# Side-chain swaps in a nanobody against a DUF3828 protein

The site on this DUF3828 domain-containing protein from Rhodobacterales poses a problem of mixed chemistry. Aromatic rings on its strands lie among charged and polar groups, so a binder must cover nonpolar surface while leaving those groups with water or a suitable partner. The structures here are computed, and every change in binding is a prediction rather than a measurement.

Target sequence: MKYSPIALSLFFWGSLGLGTANAQGVMFEYFATLSPRDTYSSEGVALNSVCAIVQQDRANVHRFGNPDGEEPDPFFTTSERRAMIQGKCDYDRTHHTVDRIRNRVIGFVFVRVYGSGGQVSRVEIQEAAG

Starting nanobody: QVQLVETGGGLVQPGGSLRLSCTASGFTDSVGYFTWYRQAPGKQRELVAVIRIQTGFQNYTDSVRGRFTISRDNTKNMVYLQMNSLKPEDTAVYYCNVIGDDSWGQGTQVTVSS

In silico complex, binder last:
């Protein structure tokens, strides 16, 4: 379910900075499996950030045959749109690391993408293990 | 607040089958994903299966892929876990949950033992 105009009616709740980035609205959500395959670019170069891995995961889903059988999202279908992920990721940096993904220690994530007007403002990444 | 009740656990021999049920109440249109987790004594709770309610898209942890099937019945607000070819390592308390919800039910015990 998309987050709706209700967030606009609650606009002033967000002005206090109490986790109300949702005032920008959630564009969409998806469930992803970050795998060792996602830790290398399409040219085989090792990726050194979780945000780059999240971007590569969407490329593997949308362009390279979805080899991990993941849920598609409605937006990251082109390289231009996937590039909007860069610099926008919000995650627990002490828990989600490149080495943990590469070694299969973590993988299942819930991703929530914020923005409006076809622009991405934040990509929230949460481990689905709870 | 979503309220989730797990049923269908029990004692079964290796190779057997069980079907777990999760009855959901109090949910809103914002409920997007249902999950099954399990927790064996002394271990962390781990994800088993996930289903997206609106589309039926599903995924599984590798240790159960091909043996377990998550499914839903929107007409009855129910989610199921069909568990086939059960192994002793599947022994755990099984919980259903909604991604992002901190509330947990009592779970249902599954014991696989000869």

Residues are numbered sequentially along each chain, not by an antibody scheme, and all swaps are in the binder. In the starting model, the binder's Tyr33, Leu47, Val50 and Ile99 gather around the target's Phe31 and the nearby Phe108 and Phe110. The binder's Tyr33, Arg52 and Phe57 meet Glu71 in a target loop.

## Trial 1

R52S/F57W, both in CDR2, is strongly disfavored by the calculation. The binder's Arg52 had formed a salt bridge with the target's Glu71 and a hydrogen bond to the backbone of its Glu29, while Phe57 lay against the target's Glu70 and Glu71. The variant has no reliable placement. Serine is short and uncharged, so the lost arginine bonds are a plausible cause, though the swaps are not separated.

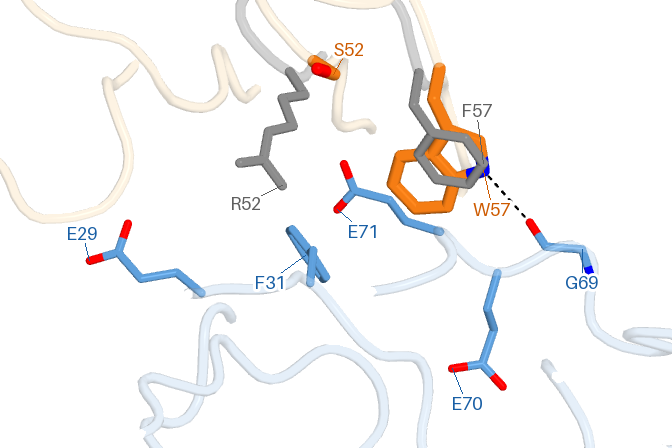
R52S/F57W near the target's Glu29, Phe31, Glu70 and Glu71, with old side chains gray, new ones orange and target residues blue. Throughout, dashed lines are the polar contacts of just the one model drawn; the discussion ignores those that don't recur across predictions.

## Trial 2

The calculation strongly disfavors D29E/F57L. The binder's Asp29, in CDR1, had no persistent target contact, whereas Phe57 rested on the target's Glu70 and Glu71. No dependable complex emerges. Leucine may cover that loop less well than a flat ring does.

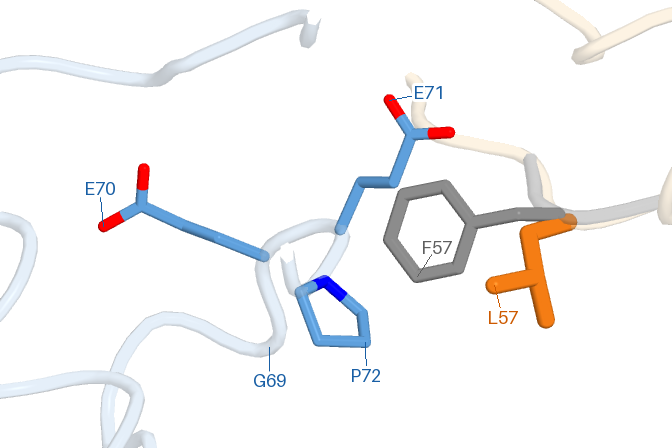
F57L, overlaid on the earlier pose, beside the target's Glu70 and Glu71.

## Trial 3

V50L/R52L, in CDR2, is also heavily disfavored. Val50 had touched the target's Phe31, and the variant cannot be positioned with confidence. Leucine at 52 can neither pair with the target's Glu71 nor donate a side-chain hydrogen bond, and the larger residue at 50 may add crowding.

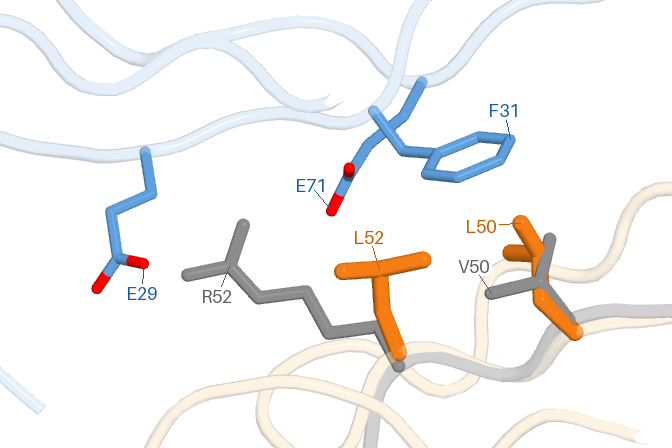
V50L/R52L, overlaid on the earlier pose, with the target's Glu29, Phe31 and Glu71.

## Trial 4

Y33I/I99F, spanning CDR1 and CDR3, is disfavored. Tyr33 had contacted the target's Tyr30, Phe31, Glu71 and Phe110, with hydrogen bonds to Glu71 and the Phe31 backbone. Isoleucine keeps only the Phe31 and Phe110 contacts. The binder shifts, and its Phe99 reaches beyond those two rings to the target's Val109 and Gln126 through Ala128. This wider reach apparently fails to offset what the tyrosine supplied.

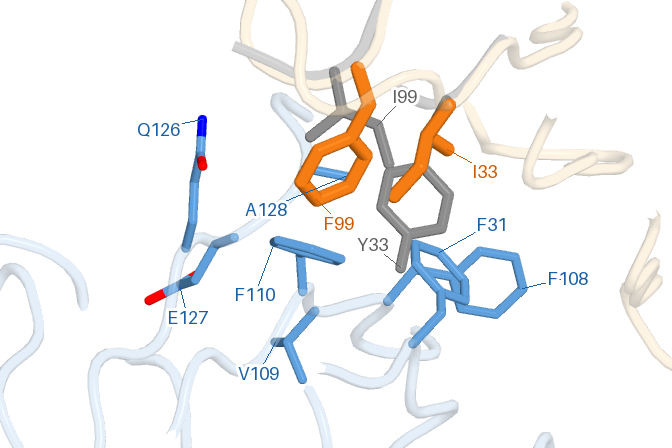
Y33I/I99F, with the old binder overlaid on the new pose, near the target's Phe31, Phe110 and Gln126.

## Trial 5

I53V/N59Y, in CDR2, is favored and replaces the start as the best design so far. Position 53 has no lasting target contact before or after. Asn59 had hydrogen-bonded to the target's Thr33, whereas Tyr59 lies against its Phe31, Thr33 and Phe108. The added aromatic packing may help, but the tyrosine is not tested alone.

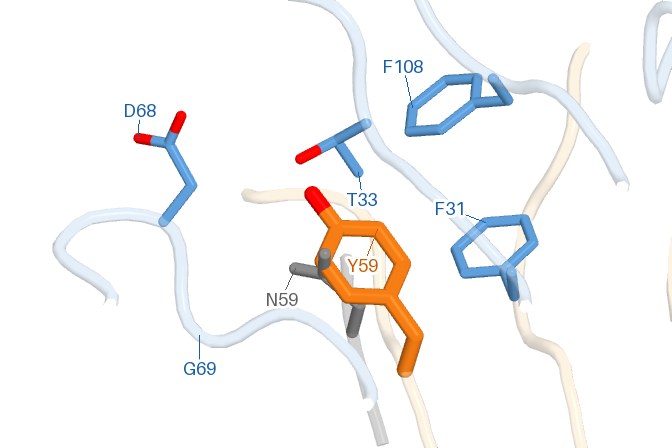
N59Y beside the target's Phe31, Thr33 and Phe108.

## Trial 6

The calculation disfavors I99G/D102N, in CDR3. Glycine gives up the contact Ile99 made with the target's Phe110, and position 102 stays off the interface. The pose moves, and the binder's Tyr33 loses its hydrogen bond to the target's Phe31 backbone. A side chain at 99 probably helps seat the binder.

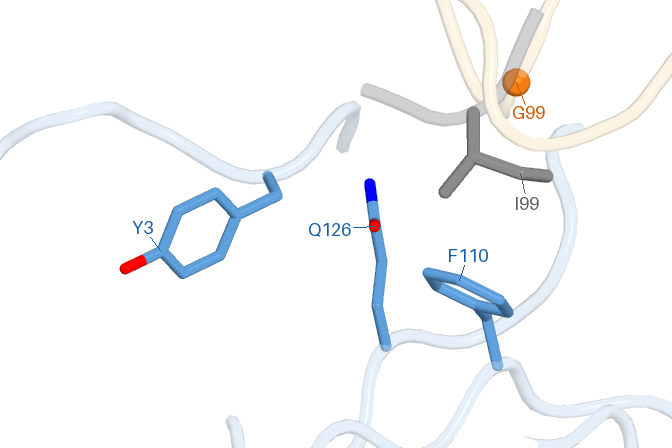
I99G near the target's Phe110 and Gln126.

## Trial 7

D29S/G32T, in CDR1, is favored, and both swaps are carried forward. The binder's position 29 still makes no stable contact. Gly32 only grazed the target's Glu29, but Thr32 rests against it and forms a hydrogen bond. A small hydroxyl-bearing side chain suits a carboxylate neighbor, although removing the binder's negative charge could also contribute.

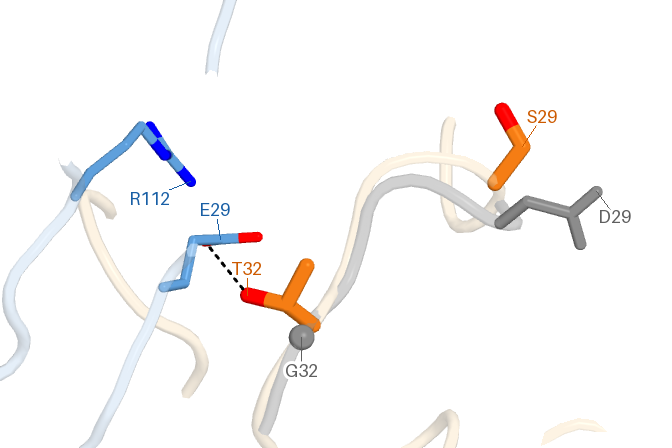
D29S/G32T with the target's Glu29 and Arg112.

## Trial 8

The calculation favors I99P/G100L, in CDR3, making it the best design so far. Pro99 preserves the contact with the target's Phe110 and may stiffen the loop. Gly100 had offered just a backbone hydrogen bond to the target's Gln126. Leu100 retains this and adds contacts with the target's Glu29, Phe110, Arg112 and Glu124, plausibly covering the nonpolar stems of the charged side chains. The binder's Asp101 also gains a salt bridge to the target's Arg112.

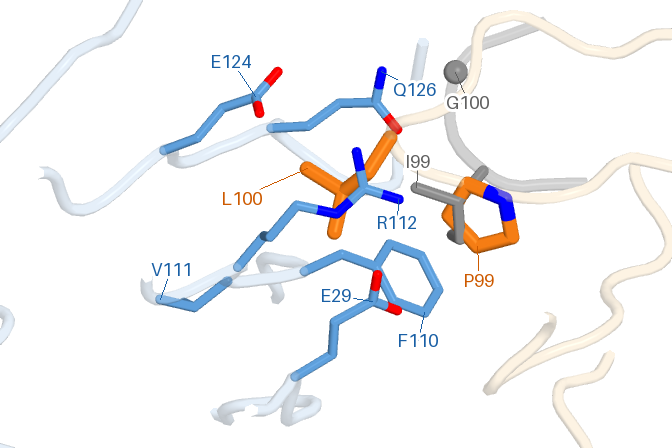
I99P/G100L among the target's Glu29, Phe110, Arg112, Glu124 and Gln126.

## Trial 9

F57H/L100A is strongly disfavored. Phe57 had been touching the target's Phe31 and Glu71, and Leu100 the patch around its Arg112. With a smaller, more polar ring at one site and only a methyl group at the other, no trustworthy pose is found. Either loss of coverage could be responsible.

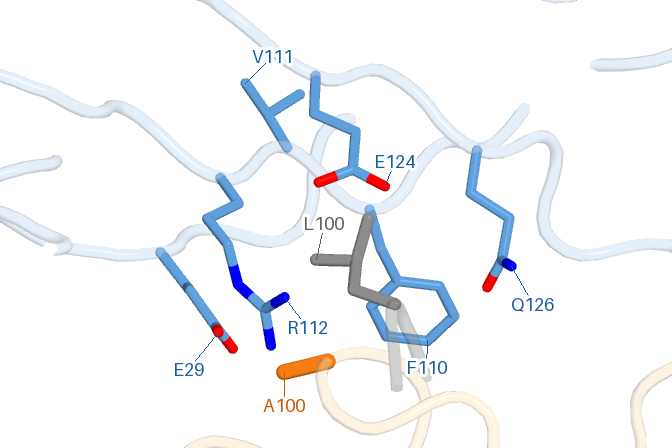
L100A, overlaid on the earlier pose, near the target's Phe110, Arg112 and Glu124.

## Trial 10

Y59N/D101N leaves the calculation essentially unchanged and is not kept. Asn59 still touches the target's Phe31 but loses its Phe108. Asn101 trades the salt bridge with the target's Arg112 for a hydrogen bond. Unless the effects cancel, neither the ring at 59 nor the charge at 101 matters much here.

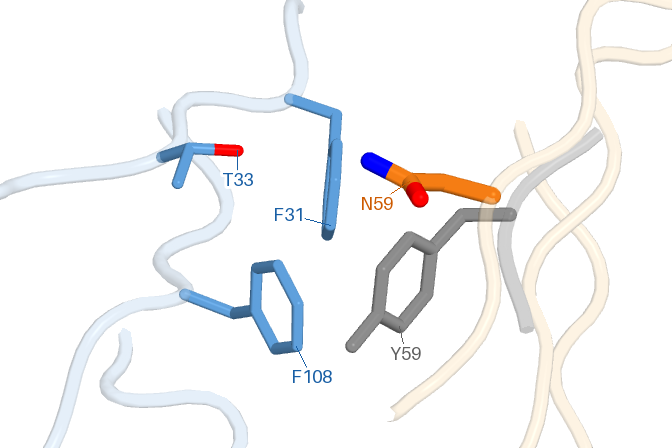
Y59N with the target's Phe31, Thr33 and Phe108.

## Trial 11

Y59M/L100V is disfavored by a wide margin. Met59 reaches the target's Phe31 and Phe108 as tyrosine did, but Val100 merely brushes its Glu29 and Arg112 and loses the backbone bond to its Gln126. The binder shifts, and its framework Tyr37 lets go of the target's Ala128. Valine, short and branched near the backbone, seems a poor fit.

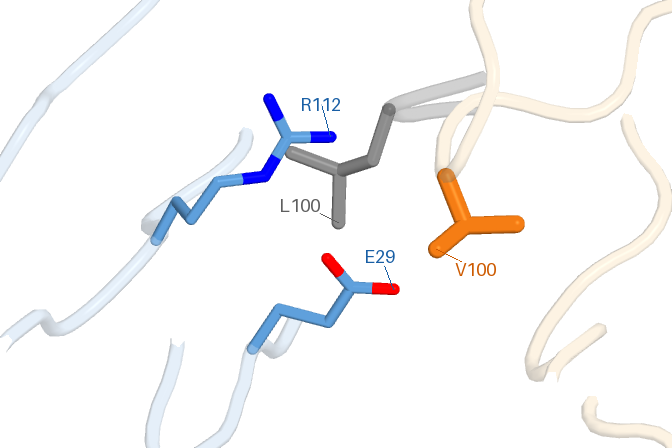
L100V, with the old binder overlaid on the new pose, beside the target's Glu29 and Arg112.

## Trial 12

F57W/Y59N/L100Y is favored and becomes the best design so far. Trp57 keeps the contacts with the target's Phe31 and Glu71, while Asn59 again gives up the target's Phe108. Tyr100 lies against the target's Phe110, Arg112, Glu124 and Gln126 and retains the backbone bond to Gln126. It also hydrogen-bonds to the target backbone at Phe110, Val111 and Arg112, although the binder's Asp101 loses its salt bridge.

A ring tipped with a hydroxyl plausibly suits this partly polar patch, but the credit cannot be divided. Tryptophan's acceptance here points to R52S as the likelier problem in trial 1.

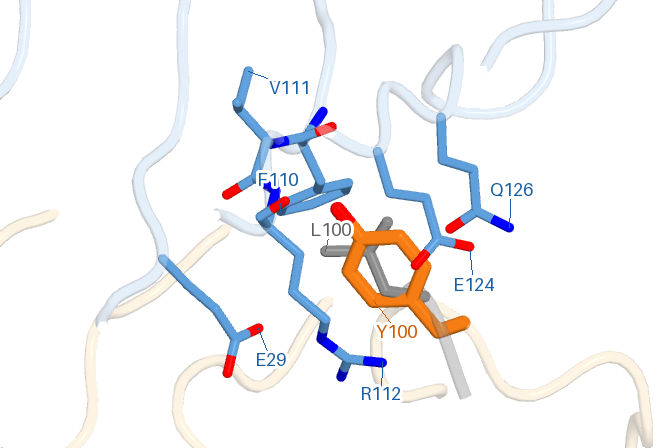
L100Y among the target's Phe110, Val111, Arg112, Glu124 and Gln126.

## Trial 13

The calculation strongly disfavors Y33V/W57Y, and no credible pose results. Both original rings had contacted the target's Phe31 and Glu71. Valine lacks the reach and hydroxyl of Tyr33, echoing trial 4, so this outcome says little about tyrosine at 57.

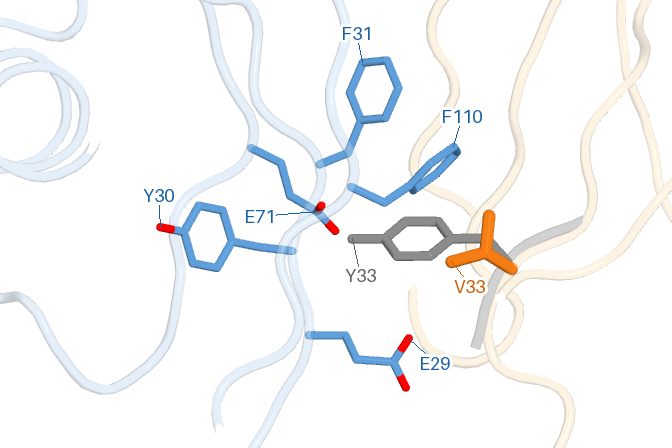
Y33V, overlaid on the earlier pose, near the target's Tyr30, Phe31, Glu71 and Phe110.

## Trial 14

W57F/P99I, which restores two starting residues, is disfavored. Phe57 touches the target's Glu70 and Glu71 but misses its Phe31, while Ile99 meets the target's Phe110 as proline did. The binder's Thr35 loses contact with that ring, and Tyr100 loses its bond to the same residue's backbone. Tryptophan's breadth, proline's rigidity or both may support the surrounding fit.

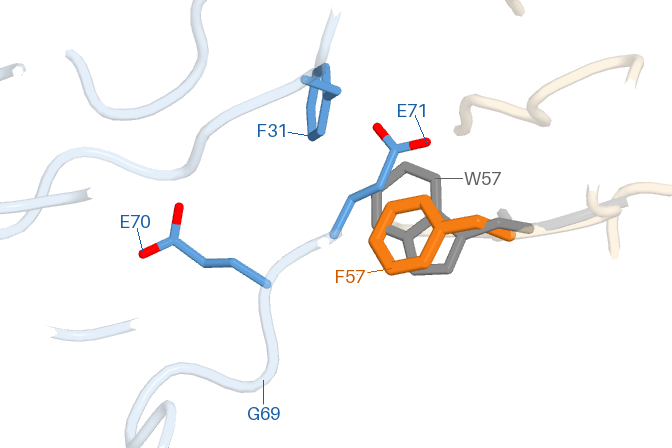
W57F beside the target's Phe31, Glu70 and Glu71.

## Trial 15

V50L/W57H/Y100I is heavily disfavored. Leu50 loses the target's Phe110, and His57 loses its Phe31. Ile100 replaces the tyrosine's network with only a backbone hydrogen bond to the target's Arg112, and the pose shifts. As with valine, branching near the backbone may be unsuitable at 100, though all three positions lose contacts.

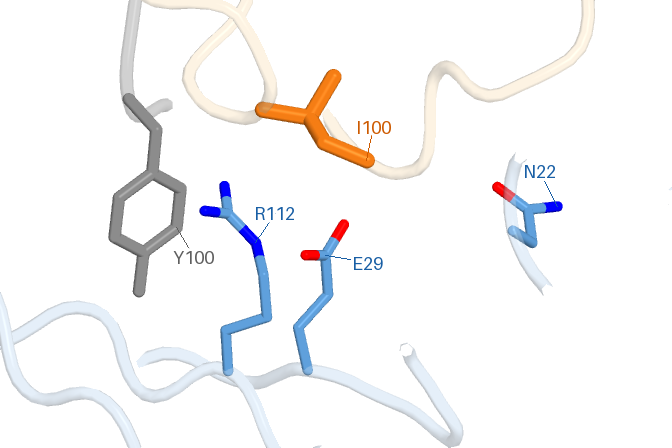
Y100I, with the old binder overlaid on the new pose, near the target's Glu29 and Arg112.

## Trial 16

The calculation strongly disfavors T32V/W57L, which yields no settled pose. Valine resembles Thr32 in shape but lacks the hydroxyl to bond with the target's Glu29. Leucine removes the ring that spanned the target's Phe31 and Glu71. Either could account for the result.

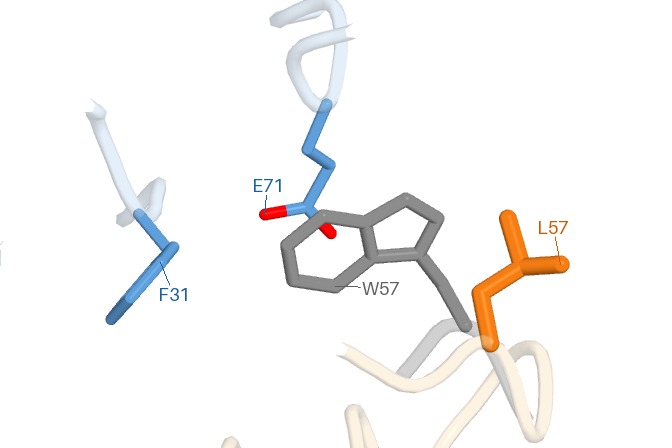
W57L, overlaid on the earlier pose, with the target's Phe31 and Glu71.

## What the predictions favor

The best design overall comes from trial 12. It carries D29S/G32T/I53V/F57W/I99P/G100Y, with position 59 back to asparagine. The calculation strongly favors it over the start, and its interface is predicted with confidence.

Final nanobody: QVQLVETGGGLVQPGGSLRLSCTASGFTSSVTYFTWYRQAPGKQRELVAVIRVQTGWQNYTDSVRGRFTISRDNTKNMVYLQMNSLKPEDTAVYYCNVPYDDSWGQGTQVTVSS

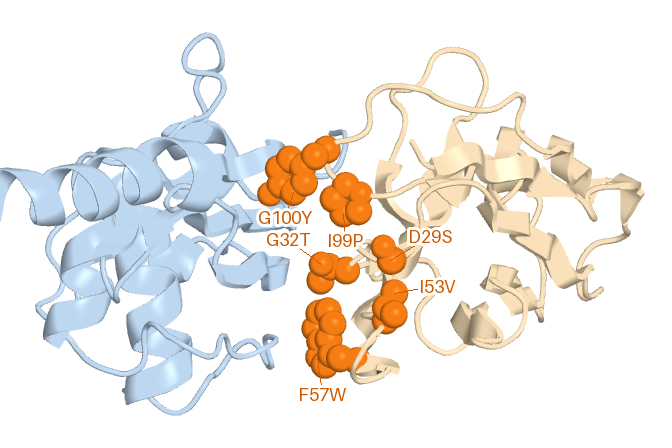
The final complex, with the target pale blue, the binder pale orange and side chains that differ from the start as orange spheres.

The predictions favor nonpolar cover for the target's Phe31 and Phe110, supplied by the binder's Tyr33, Thr35, Leu47, Val50, Trp57 and Pro99. Around that center they favor polar partners: the binder's Tyr33 and Arg52 for the target's Glu71, and Thr32 for the target's Glu29. At binder position 100 they favor tyrosine, which combines packing with hydrogen bonds to the target's strand backbone. Position 59 accepts asparagine or tyrosine, and the charge at 101 appears dispensable.

Swaps to avoid include aliphatic residues at 32 or 33, leucine at 50, loss of Arg52, leucine or histidine at 57, glycine or phenylalanine at 99, and alanine, valine or isoleucine at 100. Each was tested alongside other swaps, so these cautions are inferences from disfavored combinations.